The target was ferritin from Nocardia, with this sequence: MTDSTLAEVFPVALRDQIRRGFTIAQQYLACAVYFDARRLPHLAAQCYRRHDRHRDNALRGVRHLLDRAIEVRIGGVDEPRSDLRSPRAAVEILLAAEQVFTGTAIALVDTARSQGDHLGEQFASWFLEEQQENVAALTTLLAVFDREEGTLFDIEEFVGRDMPGPGKSGPSGPEIAGAGKGI

The starting design was a 71-residue minibinder: LAREFARLQERFADAVDAGEPAEELLEILREKARVVQATGDERLRRIMRKLVSTAVAIVIARAKEERRRRR

Predicted complex (target, then binder):
């Protein structure tokens, strides 16, 4: 089985990372709908926002390749897990996905370095920093679920009041594809 | 080493999802720890360490569940 994200050629690895980014975005969408249907609006909102963040970050990868005149192929998106048994199980799935995605981001940095691809390394390092925030947020959320006396209401209040939303990339973040300059 | 760590991340996630015993998860965890120690880039190593810490918690939870089942 080919694992293109682990490829030793940065554009190939980045194309697979982009595909994985759209895939994890779809997992967040599936979880958002799950929480929404169960009247858990703060959890749902977090998942919708993180869907948007992952989609946007994947489009930044697309923009990186386009700016370098490298061919971009938009691949398929893996089917998200929709058979979610509980709110905690949904968060576990998301955390596992974020951990795997962070591992492939680490490999992306290494690939850029091994090829002397300085622009690729700059992009991949930014991507990896985004992943640290993603993993930390879900790790904290899962710990809140594991409190002995927390109810779903308490968790919703935590998410609504205390959990940071995924921010947009800062002023120094890469440009997103589709931000068109006209003509 | 980074690619090996990425493969270990997927192996661990797959093993957890498949319900593999805590002993199998622990073996993968040991391999991850070895890669972390061999990684020279301090920023990457710090990130890898955080991912390993999460994995340790998962292995502990699996081991406790197995002890309850055995009676």
């Amino acid at each position: 089985m080919t694992d293109s994200t682990l490829a030793e050629v940065f554009p190939v690895a980045l194309r697979d990372q982009i595909r994985r980014g759209f895939t994890i975005a779809q997992q967040y969408l599936a979880c958002a709908v799950y929480f929404d249907a169960r009247r858990l609006p703060h959890l749902a909102a977090q998942c919708y926002r993180r869907h948007d963040r992952h989609r946007d970050n994947a489009l930044r990868g697309v923009r990186h390749l386009l700016d370098r005149a490298i061919e971009v192929r938009i691949g398929g998106v893996d089917e998200p897990r929709s058979d979610l048994r509980s709110p905690r199980a949904a968060v576990e799935i998301l955390l596992a996905a974020e951990q795997v995605f962070t591992g492939t981001a680490i490999a992306l940095v290494d690939t850029a370095r091994s090829q002397g691809d300085h622009l690729g390394e700059q992009f991949a390092s930014w991507f990896l920093e985004e992943q640290q925030e993603n993993v930390a947020a879900l790790t904290t959320l899962l710990a809140v679920f594991d409190r002995e006396e927390g109810t779903l209401f308490d968790i919703e209040e935590f998410v609504g009041r205390d959990m940071p939303g995924p921010g947009k990339s800062g002023p120094s973040g890469p440009e997103i594809a589709g931000a068109g300059k006209g003509i | 080493l980074a690619r090996e760590f990425a493969r270990l991340q997927e192996r661990f996630a797959d093993a957890v999802d498949a319900g593999e015993p805590a002993e199998e998860l622990l073996e993968i965890l040991r391999e991850k720890a070895r890669v972390v120690q061999a990684t020279g880039d301090e920023r990457l190593r710090r990130i890898m360490r955080k991912l390993v810490s999460t994995a340790v918690a998962i292995v502990i939870a699996r081991a406790k569940e197995e002890r309850r089942r055995r009676r």

Every structure and every shift in binding described here was computed, and none was measured.

We began with Arg7Tyr, in the binder's first helix, and the change was predicted to be tolerated. Neither the arginine nor the tyrosine kept up a contact with the target, which probably explains why trading a charge for an aromatic ring mattered so little. The starting design remained the running best.

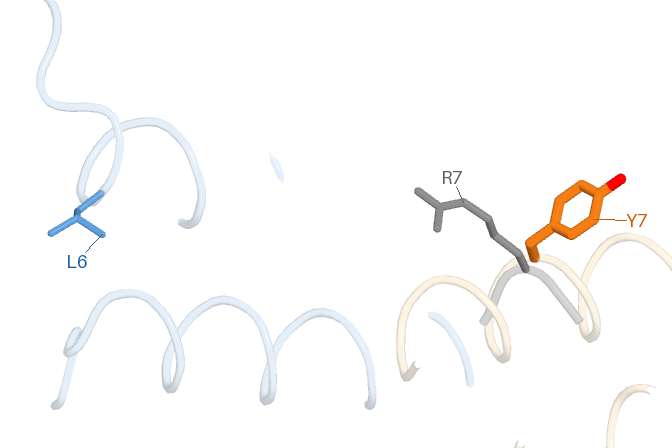
Arg7Tyr is shown near target Leu6, with the old side chain in gray, the new one in orange and the target residue in blue. Here and below, any dashes link polar atoms that lie close in one sampled model; a bond that most other predictions lack is treated as absent in the text.

The second step, Ala6Thr, was just one position away, and it was predicted to be severely damaging. The alanine had only grazed target Gly103, Thr104 and Ala107, and with threonine the binder could no longer be placed reliably on the target. A likely reading is that the helices lay too close here for a branched side chain. The alanine stayed.

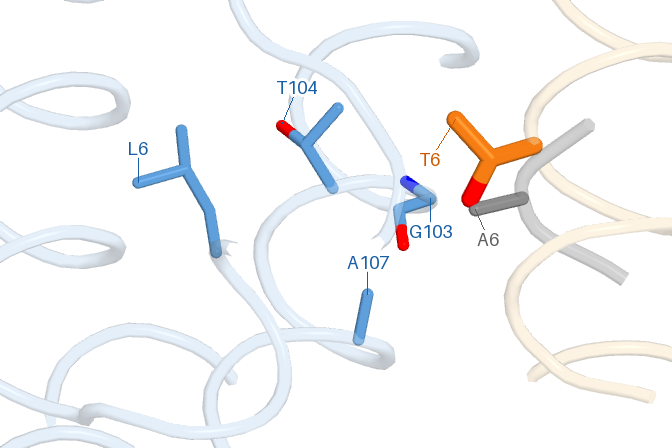
Ala6Thr is shown with target Leu6, Gly103, Thr104 and Ala107.

In the binder's third helix, Leu44Met was predicted to be tolerated. Leucine had rested against target Ile106, while the longer, more flexible methionine also reached Val109 and Leu128. Elsewhere, binder Arg3 gained a hydrogen bond to target Thr111. Either hydrophobic side chain seemed to suit this patch, but the extra contacts brought no clear benefit, and the change was not kept.

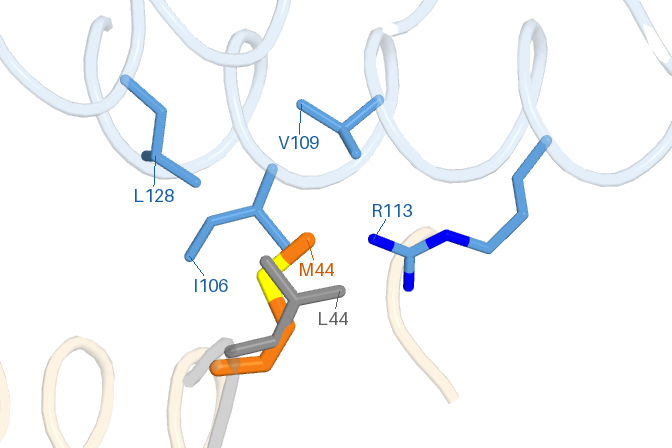
Leu44Met appears among target Ile106, Val109, Arg113 and Leu128.

Next came Gln9Met, in the first helix, which was predicted to be damaging. Glutamine had made a hydrogen bond to the backbone of target Gln99, whereas methionine, lacking the amide, simply leaned on that residue. Binder Glu10 also lost its salt bridge to target Arg20, and binder Leu44 and Leu51 lost their packing on target Ile106 and Gln99, respectively. Such scattered losses suggested a shift in how the binder sat. Gln9 was retained.

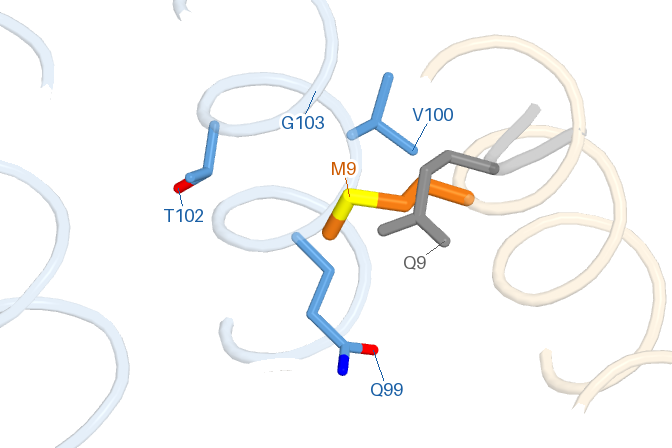
Gln9Met is drawn beside target Gln99, Val100, Thr102 and Gly103.

Step five combined two changes in the same helix, Glu10Arg+Ala13Leu, and the pair was predicted to be highly damaging. Binder Glu10 had paired with target Arg20 and packed against Val100, which binder Ala13 just brushed. The variant had no dependable bound arrangement. Two arginines may have repelled each other, or the leucine may have been too bulky, but the effects could not be separated. Both changes were dropped.

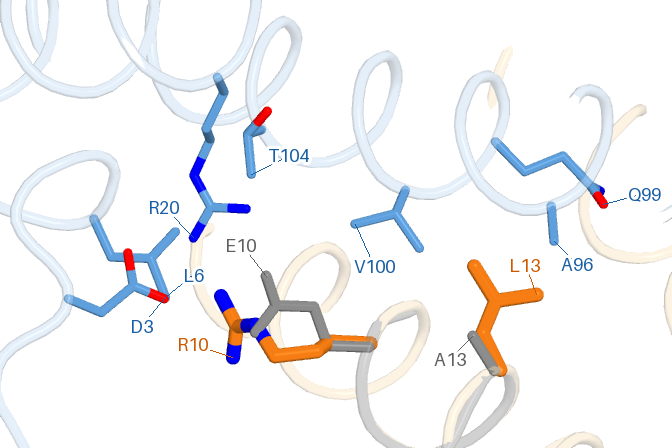
Glu10Arg+Ala13Leu is laid onto the earlier design's pose, with target residues including Arg20, Ala96, Gln99 and Val100.

Ala2Asn+Arg7Trp, near the start of the first helix, was also predicted to be very damaging. Binder Ala2 had nestled against target Ile106 and Asp110, while Arg7 had no lasting partner. After the changes, the binder's position became uncertain. Since position 7 had accepted tyrosine, the larger, polar asparagine at position 2 was the likelier cause, although tryptophan could not be ruled out. The running best was still the starting design.

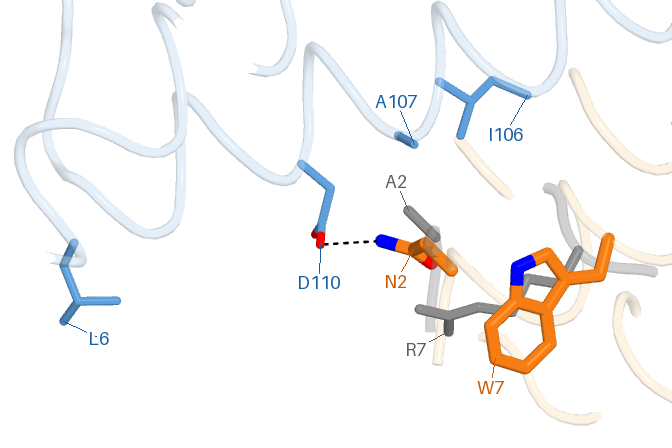
Ala2Asn+Arg7Trp is shown with target Leu6, Ile106, Ala107 and Asp110.

Step seven was Glu10Pro, in the first helix, and it was predicted to be strongly advantageous. Proline kept the packing against target Val100 but gave up the salt bridge to Arg20. Binder Gln9 lost its hydrogen bond to the backbone of target Gln99, while binder Lys50 came to rest on target Gln132.

These contacts alone did not explain so large a gain. Proline is usually unwelcome inside a helix, because it lacks a backbone amide hydrogen and tends to cause a bend. Here its compact ring, or a small bend, may have seated the helix better against the target. This variant became the running best.

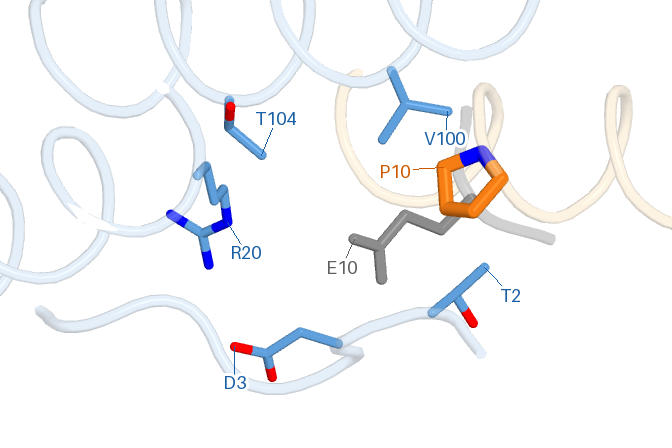
Glu10Pro appears with target Thr2, Asp3, Arg20, Val100 and Thr104.

On that background, Lys50Val+Thr54Ser in the third helix was predicted to be advantageous. Lysine had lain against target Gln132, and valine kept that contact while adding the hydrophobic Val135. Threonine had packed against target Leu95, Gln99 and Thr139, with a hydrogen bond to Thr139. The smaller serine still touched Thr139 but bonded to Gln99 instead, and binder Ile58 settled onto target Leu95. Better nonpolar packing or the redirected hydrogen bond may have helped, though neither change was tested alone. Both joined Pro10 in the running best.

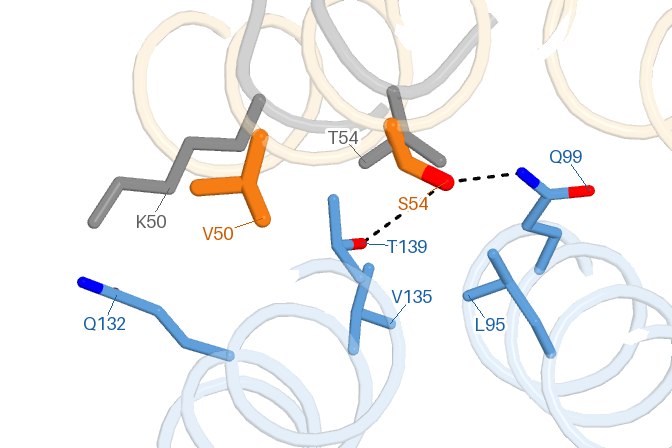
Lys50Val+Thr54Ser is drawn with target Leu95, Gln99, Gln132, Val135 and Thr139.

A turn back along the third helix, Ile47Lys was predicted to be severely damaging. Isoleucine had fitted against target Ile106, Leu128 and Gln132, and with lysine no convincing complex emerged. Burying a charge in this largely hydrophobic patch would strip away its surrounding water, a plausible reason for the loss. Ile47 stayed.

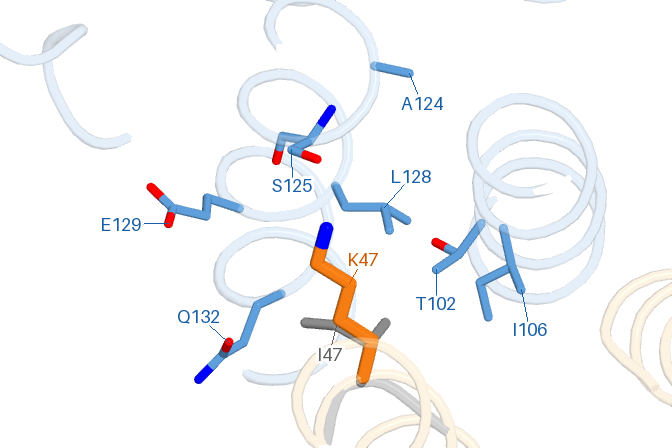
Ile47Lys is overlaid on the earlier design's pose, with target residues including Ile106, Leu128, Glu129 and Gln132.

The tenth step, Asp17Asn+Ile58Leu, altered the first and third helices and was predicted to be tolerated. Neutral asparagine still touched target Arg81 but could not keep the aspartate's salt bridge. Leucine retained the isoleucine's contact with target Leu95 and added Glu92 and Leu142. Binder Ala13 and Ala61 also picked up target Ala96 and Leu142, respectively, and binder Arg62 formed a salt bridge with target Glu92. Gains and losses may have cancelled, or each may have mattered little. Neither change was carried forward.

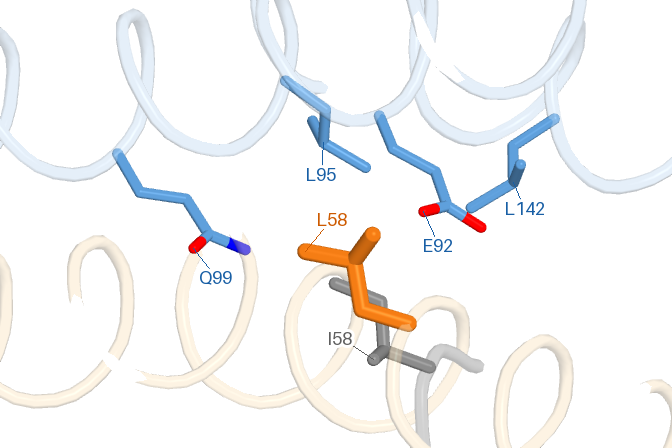
The Ile58Leu change is shown with target Glu92, Leu95, Gln99 and Leu142.

Then Pro10Glu put the original residue back in the first helix, a reversal predicted to be strongly damaging. Where proline had packed against target Val100, glutamate now only skimmed Val100 and Arg20, without its former salt bridge. Binder Gln9 regained its bond to the backbone of target Gln99, and binder Leu44 its contact with target Ile106. However, binder Arg3 lost a hydrogen bond to the backbone of target Ala7, and binder Val50 slipped off target Val135. The proline appeared to influence the fit well beyond its own site, and it was kept.

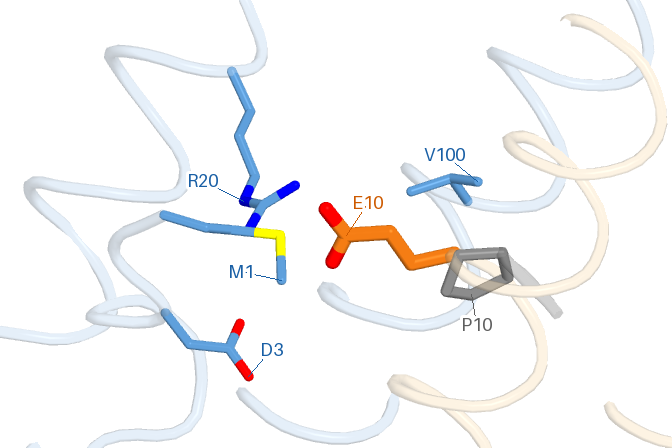
Pro10Glu is seen alongside target Met1, Asp3, Arg20 and Val100.

Taken alone in step twelve, Ile58Leu was predicted to be tolerated. Once more this third-helix side chain extended its reach from target Leu95 to include Glu92 and Leu142, with no clear gain. That suggested the leucine had not been masking any great cost from Asp17Asn in the earlier pair. The running best kept its isoleucine.

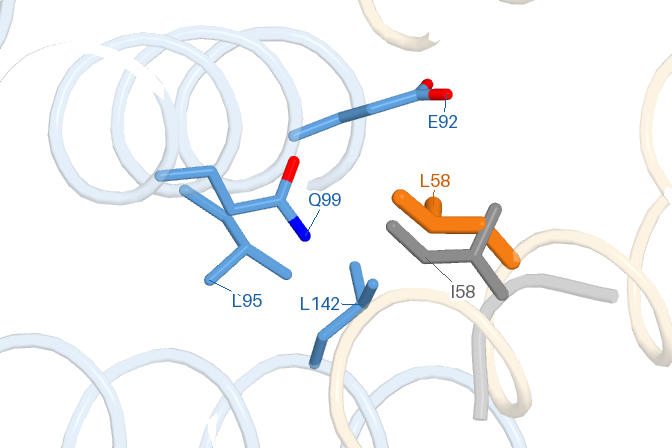
Ile58Leu is drawn next to target Glu92, Leu95, Gln99 and Leu142.

Ala55Asp, also in the third helix, was predicted to be damaging. Alanine had made only glancing contact with target Gln99, and aspartate formed a hydrogen bond to it. The new bond perhaps failed to repay the cost of drawing a carboxylate partly out of water. The change was discarded.

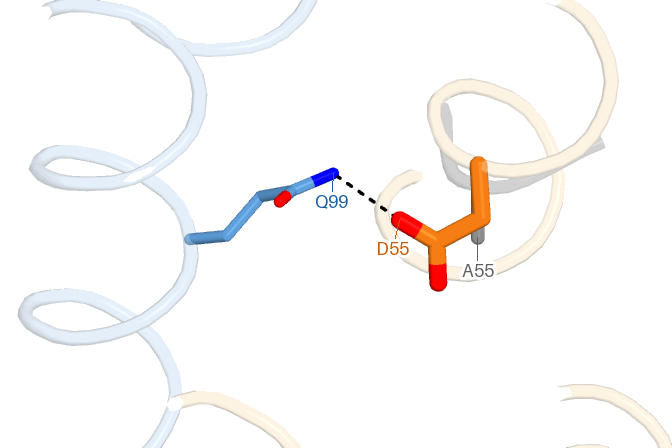
Ala55Asp is shown beside target Gln99.

For step fourteen the change was Leu51Tyr, in the same helix, and it was predicted to be highly damaging. Leucine had sat among target Gln99, Thr102 and Val135, whereas the tyrosine variant found no well-defined place on the target. The space probably could not take a long, rigid ring tipped with a hydroxyl. Leu51 remained.

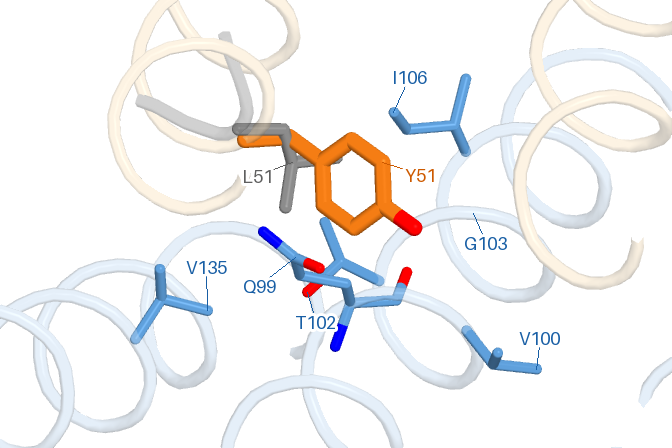
Leu51Tyr appears with target residues including Gln99, Thr102, Ile106 and Val135.

Back in the first helix, Pro10Val was predicted to be very damaging. Valine scarcely reached target Val100, against which proline had packed, and binder Ala6 lost its close fit to target Gly103. Binder Gln9 bonded to the backbone of target Gln99, binder Leu44 met target Ile106, and binder Arg62 paired with target Glu92, but these gains did not compensate. Being small and nonpolar was apparently not enough, which pointed to proline's ring or backbone geometry. The running best was unchanged.

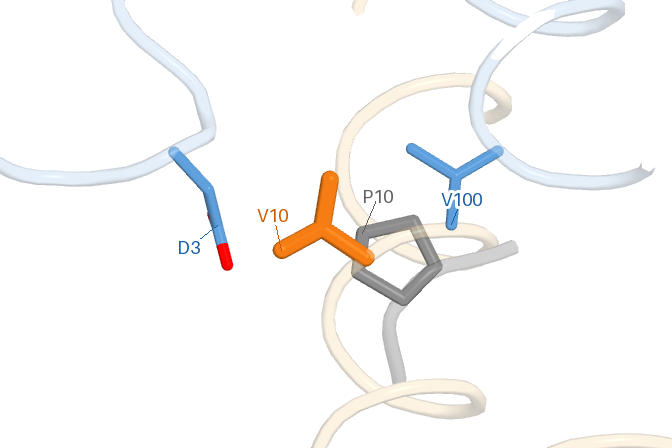
Pro10Val is drawn with target Asp3 and Val100.

Ile58Arg+Ala61Ser, toward the far end of the third helix, was predicted to be tolerated. Arginine preserved the packing on target Leu95 and added a contact with Ala96, a salt bridge to Glu92 and a hydrogen bond to Gln99. Alanine had hardly met target Arg88 and Asp146, while serine hydrogen-bonded to both and lay against Leu142. Binder Lys64 also reached target Asp146, and binder Glu65 formed a salt bridge with target Arg88. These polar contacts may merely have replaced equally good ones with water. The pair was not adopted.

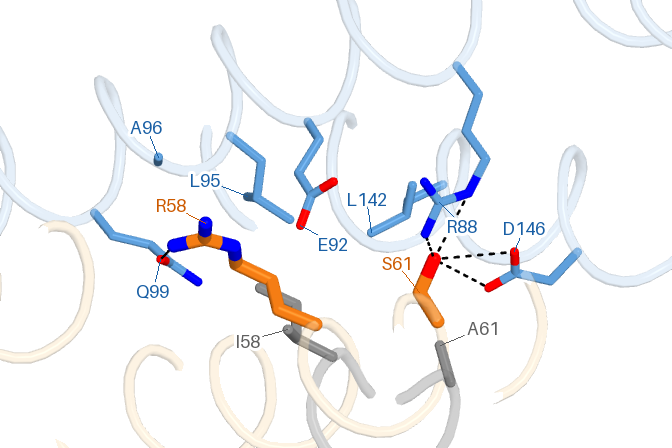
Ile58Arg+Ala61Ser is shown among target Arg88, Glu92, Leu95, Ala96, Gln99, Leu142 and Asp146.

Step seventeen made two changes in the third helix, Leu44Ile+Ala55Phe, which together were predicted to be severely damaging. In the running best, Leu44 rested on target Val109, but isoleucine made only faint contact with Ile106, Val109, Arg113 and Leu128. Phenylalanine pressed against target Gln99, which alanine had just grazed. Looser packing at position 44, crowding at position 55, or both could have been responsible. Neither change was kept.

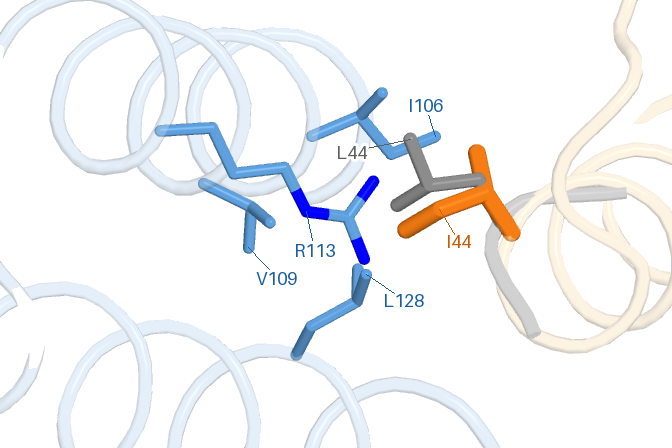
The Leu44Ile change is shown with target Ile106, Val109, Arg113 and Leu128.

The best design overall therefore carried Glu10Pro+Lys50Val+Thr54Ser. Its interface was modelled with confidence, and it was predicted to bind far better than the starting design. This was its sequence: LAREFARLQPRFADAVDAGEPAEELLEILREKARVVQATGDERLRRIMRVLVSSAVAIVIARAKEERRRRR

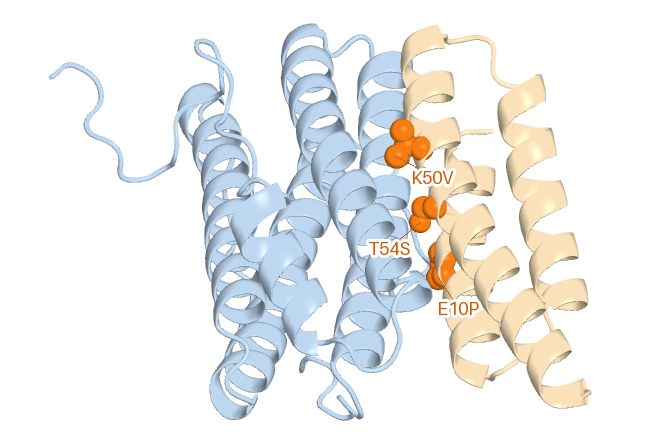
The whole final complex is shown with the target in pale blue, the binder in pale orange and the side chains that differ from the start as orange spheres.

So what did this target want from a binder? The predictions favored aliphatic and other nonpolar side chains along the third helix: Leu44 on target Val109, Ile47 on target Ile106, Leu128 and Gln132, Met48 on target Ile106, and Leu51 among target Gln99, Thr102 and Val135. Binder Val50 and Ser54 were favored as a pair, one reaching target Val135 and the other hydrogen-bonding to target Gln99.

In the first helix, they favored a small alanine at position 6 against target Gly103, probably another at position 2, and especially proline at position 10 against target Val100, where neither glutamate nor valine could stand in. Polar contacts surrounded this core. Binder Asp17 and Asp41 formed salt bridges with target Arg81 and Arg113, respectively, although the first seemed dispensable. Binder Arg3 hydrogen-bonded to target Thr111 and the backbone of Leu6 and Ala7, and binder Arg43 to target Ser125.

The predictions argued against lysine at binder position 47, aspartate at 55, tyrosine at 51, threonine at 6 and methionine in place of Gln9. Positions 7 and 58 allowed some variety, and 44 accepted methionine. Adding contacts often brought no predicted gain, and what seemed to count most was how closely each central side chain matched the space available.